Side-chain changes in a helical minibinder against a bacterial lipase

The surface covered on this bacterial lipase ran from an extended N-terminal segment, across leucine-rich helices, to a nonpolar patch of strands beside the chain's final arginine. A 75-residue minibinder lay against it with two helices.

Target sequence: MTEPTVARPDIDPVLKMLLDTFPVTFTAADGVEVARARLRQLKTPPELLPELRIEERTVGYDGLTDIPVRVYWPPVVRDNLPVVVYYHGGGWSLGGLDTHDPVARAHAVGAQAIVVSVDYRLAPEHPYPAGIDDSWAALRWVGENAAELGGDPSRIAVAR

Starting binder: SERLEELKIVYMYLIMQFNDTVDDIEEYEYMLENGDPGVSKEAAERFLDYLYRYLRRVQSLIETYERLIREEAEQ

Predicted starting complex, target first:
């Protein structure tokens, strides 16, 4: 039986609630296309984006096909790595592979894991349950195909 | 200024990341406390270790960008 070995950080409640108190910048209050445009303007310093092996492909499960994913390999040379299935944020209506590319890279490097970033269908164009169905199908595909990616099917994590 | 606006955009990205990461941490803590992590318990604990480290990095970047924004606004 193991335990977490890293001390839990203090979580500043002001930071946790900060998005709730700011003017609507990344919400759909002004319309979803405006919110998407704002999110696409996000920048990270490019010097912090490591070059990684990356592959774009489609996956599917149980009759649901053509779910786009972007797979990131960590900068290590070994097999049987843990796998993180990454679902970008955005309330099921915002975000995508490109807007959250820096987060996927950070997870691949920091967790030393293969990251599968899922391009699930967004509302309102594809209302509930389309995005959830895509997300579940992608997770099931990873569960059955992790070894093909060089991953360990017994070590799959989900992250947002 | 253009630089001030760019700093604020990165800052808001970091706040989004803080909140998403806290949500993931709380979910893994709940699952581990209730004995149902969805994957092996050891794998979930190692991922939670990573999430704690990642949150610290995000918090440190938030503090840095708060300073940079304050300094830029004073010019």
């Amino acid at each position: 039986m193991t335990e977490p070995t890293v001390a839990r950080p203090d979580i500043d409640p002001v930071l946790k609630m900060l998005l709730d108190t700011f003017p609507v910048t990344f919400t759909a209050a002004d319309g979803v296309e405006v919110a998407r445009a704002r999110l696409r303007q996000l920048k990270t310093p490019p010097e912090l984006l490591p070059e990684l092996r990356i592959e774009e492909r489609t996956v599917g499960y149980d009759g649901l096909t053509d779910i786009p994913v972007r797979v990131y390999w960590p900068p290590v040379v070994r097999d049987n790595l843990p796998v993180v299935v990454y679902y970008h944020g955005g309330g099921w209506s915002l975000g995508g592979l490109d807007t959250h590319d820096p987060v996927a890279r950070a997870h691949a490097v920091g967790a030393q894991a293969i990251v599968v970033s899922v391009d699930y269908r967004l509302a309102p164009e594809h209302p509930y349950p389309a995005g959830i169905d895509d997300s579940w199908a992608a997770l099931r595909w990873v569960g059955e195909n992790a070894a093909e990616l060089g991953g360990d099917p017994s070590r799959i994590a989900v992250a947002r | 200024s253009e630089r001030l606006e760019e700093l604020k955009i990165v800052y808001m990205y970091l706040i989004m990341q803080f909140n998403d990461t806290v949500d993931d941490i709380e979910e893994y803590e709940y699952m581990l406390e209730n004995g149902d992590p969805g994957v092996s318990k050891e794998a979930a604990e190692r991922f939670l270790d990573y999430l704690y480290r990642y949150l610290r990095r995000v918090q440190s970047l938030i503090e840095t960008y708060e300073r940079l924004i304050r300094e830029e606004a004073e010019q």

All structures and binding effects described here were computed, and however plausible, none was measured. Lipase residues are marked as the target's, and all others belong to the binder. Each mutant was built from and compared with the current lead, initially the starting binder.

(1) D24T, in helix 1, left predicted binding essentially unchanged. Threonine gave up the salt bridge to target R160 but still hydrogen-bonded to that residue's backbone and touched target A159, suggesting that the charge was dispensable.

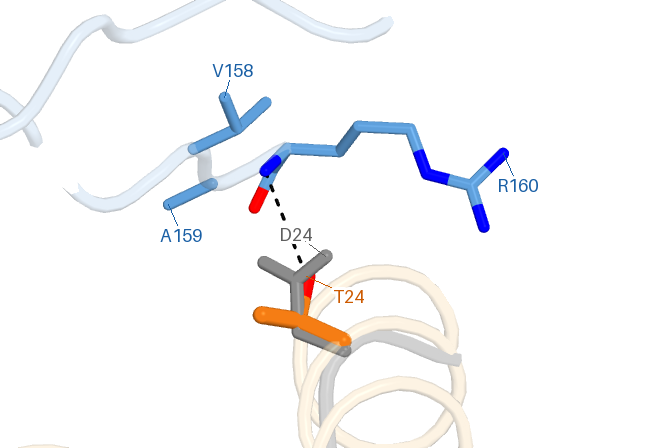
D24T beside target V158, A159 and R160, with the old side chain gray, the new one orange and target residues blue. Throughout, dashed lines are the polar contacts of just the one model drawn; the text goes by what most predictions agree on, which may be fewer bonds.

(2) I9L, in helix 1, was predicted to be harmless. Leucine, similarly sized and nonpolar, kept the contact with target L42 and added target K43, although E6 lost its salt bridge to that lysine.

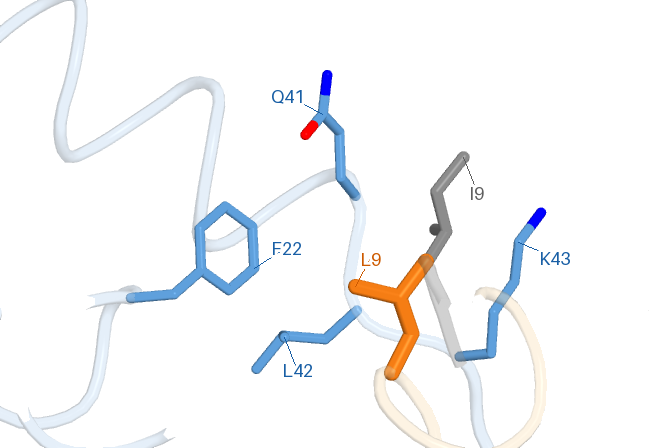
I9L near target F22, Q41, L42 and K43.

(3) With D24E, E45I and R56M, predicted binding was reduced. E24 lost the salt bridge to target R160. In helix 2, the nonpolar replacements kept their packing but forfeited hydrogen bonds to target T2, E3 and A7, a possible cost on this extended segment.

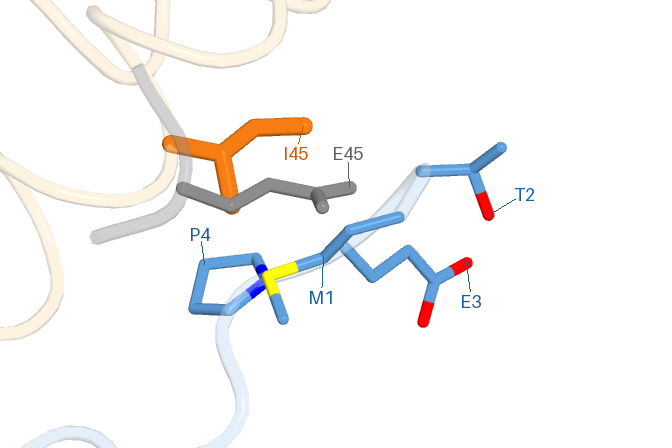
E45I alongside target M1, T2, E3 and P4.

(4) N19Q, R53H and I62M together made little difference to predicted binding. Positions 19 and 62 let go of target L15, while H53 stayed against target V6 without arginine's hydrogen bond to target G110. These lost contacts appeared expendable.

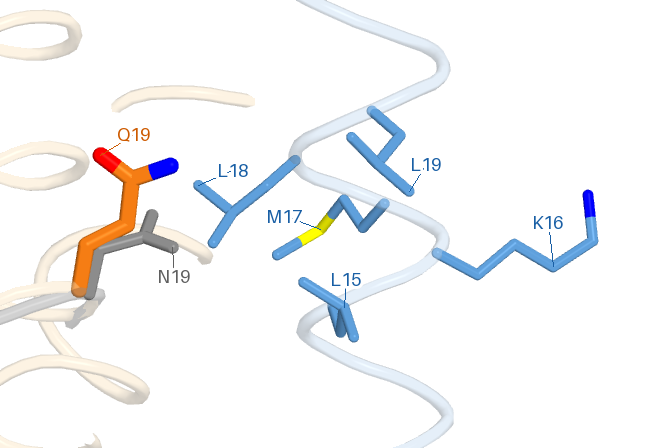
N19Q near target L15, K16 and L19.

(5) Predicted binding held steady with D23S, in helix 1. A backbone hydrogen bond to target R160 disappeared, perhaps offset by a new one from Q59 to the backbone of target D10.

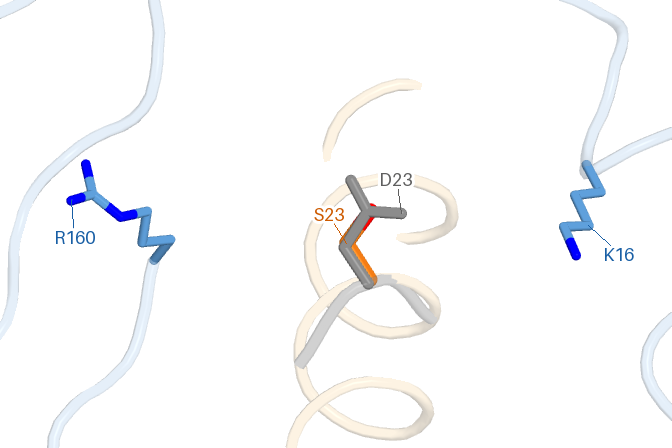
D23S with target K16 and R160.

(6) The mutant carrying Y28V, L48W and R53L was far less likely to bind, by the model. Y28 and R53 had hydrogen-bonded to the backbone of target V158 and G110, which nonpolar side chains cannot do, and L48 had touched target P4. The binder could not be placed reliably, leaving the cause unresolved.

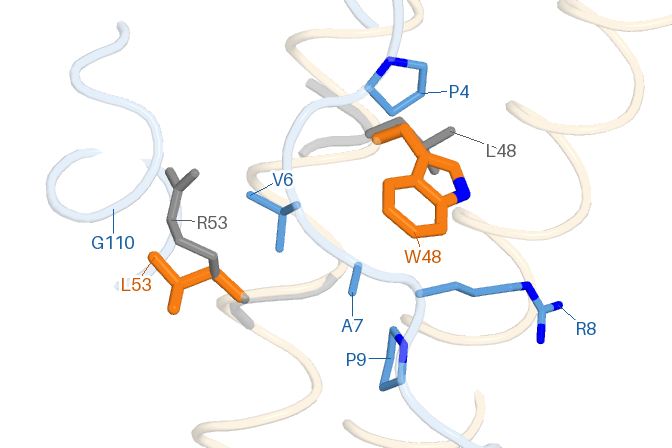
L48W and R53L overlaid on the earlier pose, near target P4, V6 and G110.

(7) Y11V, M12L and D24I made predicted binding much weaker. These helix 1 positions had contacted target L18, F22, F26 and R160, and no dependable arrangement emerged for the mutant. Losing the polar group at position 24 was one possible contributor.

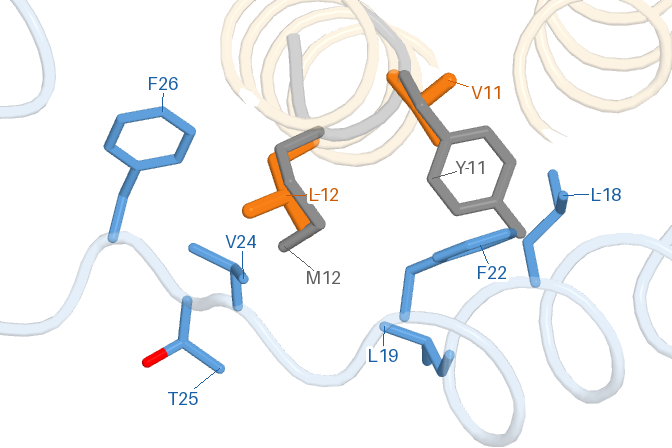
M12L and Y11V near target L18, F22 and F26.

(8) Combining F18A, D23W and D24L was predicted to be very harmful. The changes removed a ring that had rested against target I11, L15 and K16, along with both neighbouring carboxylates near target R160. The resulting complex was too uncertain to interpret.

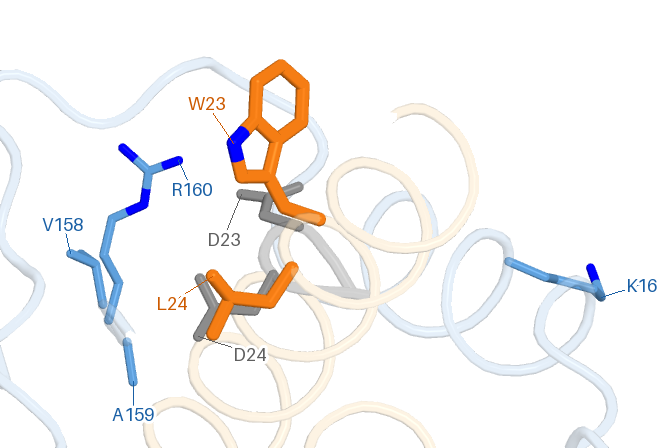
D24L and D23W near target K16, A159 and R160.

(9) With Y11Q, Y13M and Y54H, predicted binding stayed about the same. Methionine preserved tyrosine's packing against target L42 and T44, though not target V103. Q11 only grazed target L18 and F22, and H54 left target H107 to brush target A106, so none of these tyrosines seemed strictly required.

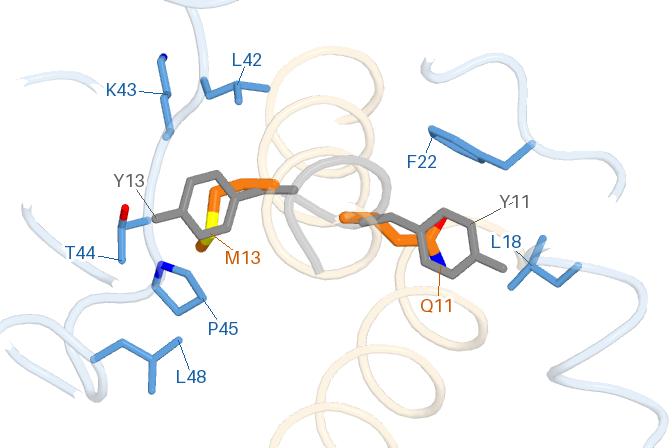
Y13M and Y11Q near target L18, F22, L42 and T44.

(10) F47R, in helix 2, sharply reduced predicted binding. Phenylalanine had covered target V84, A157 and A159 on the strands, whereas the mutant had no well-defined placement. A charged group was probably poorly suited to this nonpolar patch.

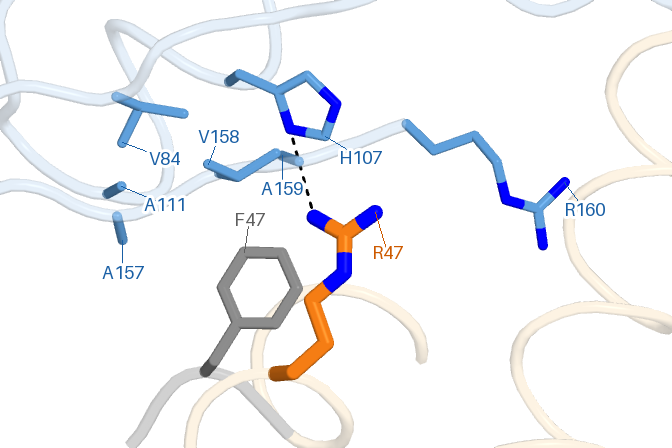
F47R with target V84, A157 and A159.

(11) Predicted binding was far weaker with V10D, F47L and Y50T. V10 had touched target K43, F47 had covered the strands, and Y50 had lain against target H107, G110 and A111, hydrogen-bonding to the histidine. Removing both rings may have hollowed out the interface, but no trustworthy structure showed this.

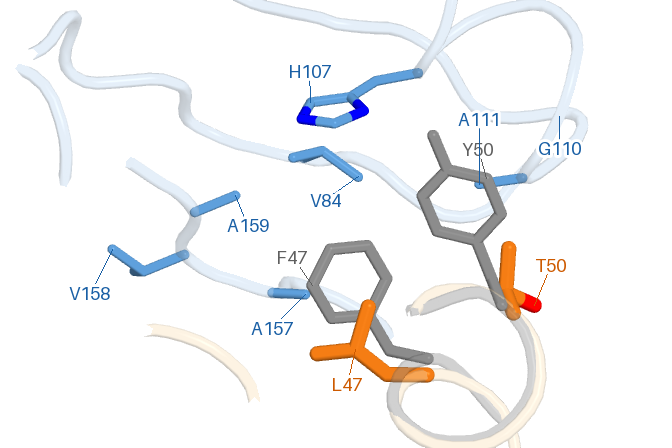
Y50T and F47L overlaid on the earlier pose, near target V84, H107, A111 and A157.

(12) D24A left the binder much less likely to bind, by the model. Alanine made only glancing contact with target R160, and the binder shifted. Since threonine had been tolerated without a salt bridge, the important loss was probably the backbone hydrogen bond, the packing against target A159, or both.

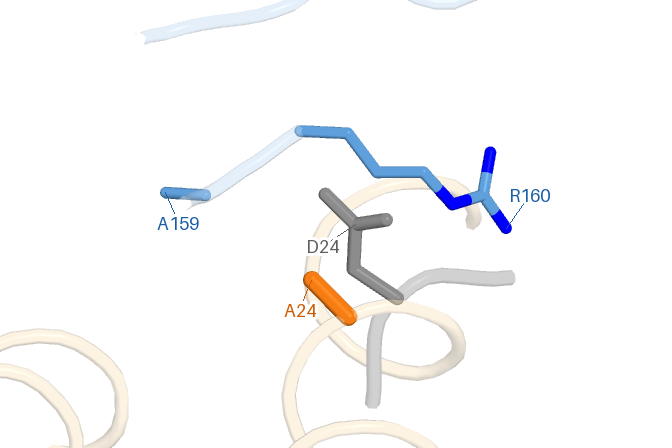
D24A beside target A159 and R160.

(13) D24W, F47L and Y54V greatly reduced predicted binding. The original residues had met target R160, the strand patch and target H107, respectively, and the mutant's position was uncertain. Leucine at 47 again accompanied a large loss, but its own share could not be separated.

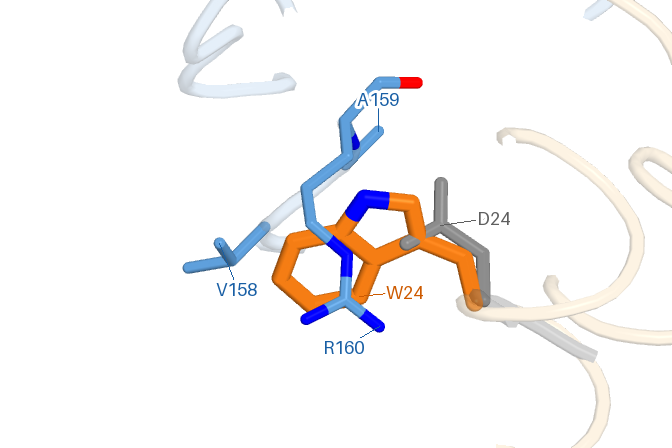
D24W overlaid on the earlier pose, beside target V158, A159 and R160.

(14) Y54A, in helix 2, was predicted to be harmful. Contact with target H107 vanished, as did the hydrogen bond from N19 to target L15. The histidine-containing mutant had tolerated both losses, so a ring's bulk may have mattered more than either contact.

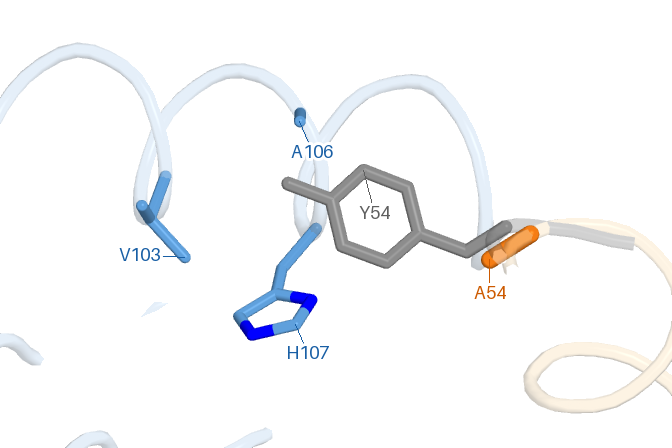
Y54A near target V103, A106 and H107.

(15) D23N had no appreciable effect on predicted binding. Like serine, asparagine made no lasting contact with the target, and E27 also lost its salt bridge to target R160. Position 23 appeared to accept small polar residues.

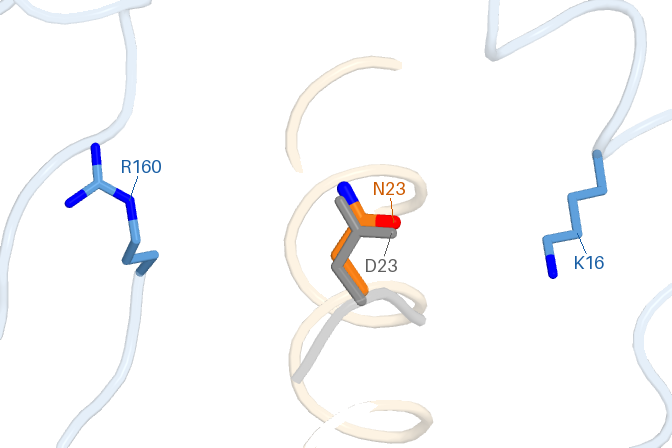
D23N with target K16 and R160.

(16) V10T, in helix 1, greatly improved predicted binding, and this mutant became the current lead. Valine had rested against target K43; threonine, similar in shape but bearing a hydroxyl, hydrogen-bonded to that residue's backbone and touched target L42. The binder also shifted, bringing K8 and Y11 onto target L19 and I9 onto target Q41, while E6 lost its salt bridge to target K43. The gain may have reflected this rearrangement as much as the new bond.

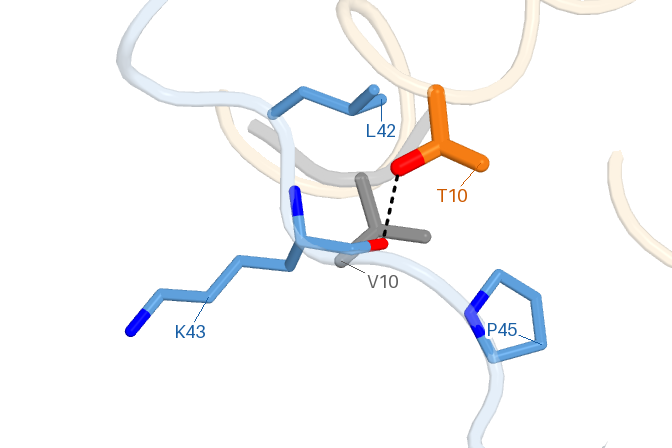
V10T beside target L42, K43 and P45.

(17) With K8M, Y13F and E27D, all in helix 1, predicted binding was stronger, and the three changes joined V10T in the current lead. M8 kept contact with target L18 and L19, exchanged target F22 for V24 and dropped a backbone hydrogen bond; such nonpolar surroundings plausibly suited methionine better than lysine. F13 retained tyrosine's packing without its hydrogen bond to target T99. D27 formed a salt bridge to target R160, whereas E27 had lacked a stable partner after the shift. No single change could be credited.

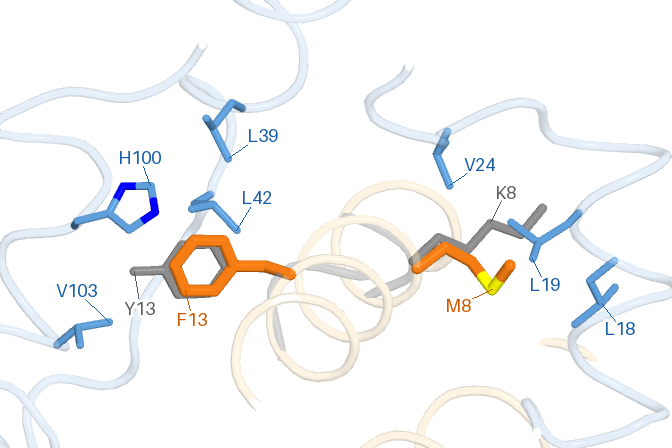
Y13F and K8M among target L18, L19, V24, L39, L42, H100 and V103.

(18) E29K, in helix 1, left predicted binding about unchanged and was not retained. It removed a negative charge close to target E3, but lysine scarcely reached that residue, suggesting that the repulsion had cost little.

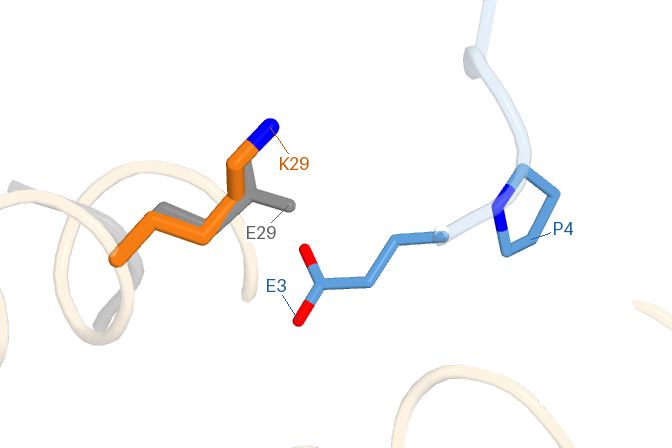
E29K near target E3 and P4.

The best design overall was mutant 17, carrying K8M, V10T, Y13F and E27D. Its interface was modelled with confidence, and its predicted binding was far stronger than the starting binder's.

Final binder: SERLEELMITYMFLIMQFNDTVDDIEDYEYMLENGDPGVSKEAAERFLDYLYRYLRRVQSLIETYERLIREEAEQ

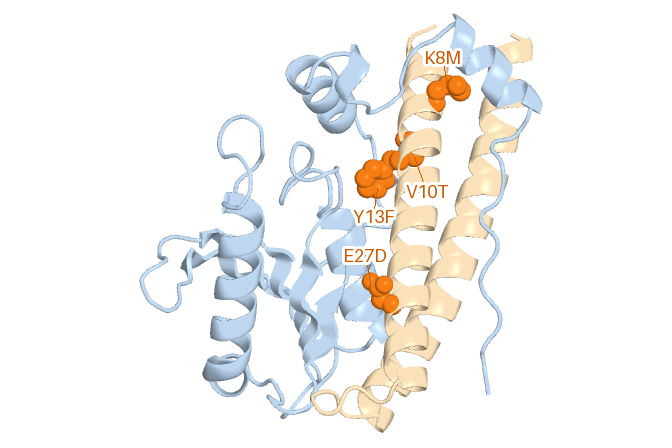
The final complex, with the target pale blue, the binder pale orange and side chains differing from the start as orange spheres.

On helix 1, the predictions favored threonine at position 10, the only change that helped alone, although it held no steady target contact in the final model. Around it, they favored a combination in which M8, I9, M12 and F13 presented nonpolar side chains to target L19, V24, F26, L39 and L42, and an acidic D27 faced target R160. Position 24 appeared to need a small polar residue, aspartate or threonine, able to bond to that arginine's backbone.

On helix 2, the predictions favored phenylalanine at 47 over the nonpolar strands, a ring at 54 and, less certainly, tyrosine at 50 beside target H107. They argued against arginine at 47, alanine at 24 or 54 and, from combined changes only, bulky nonpolar residues at 24.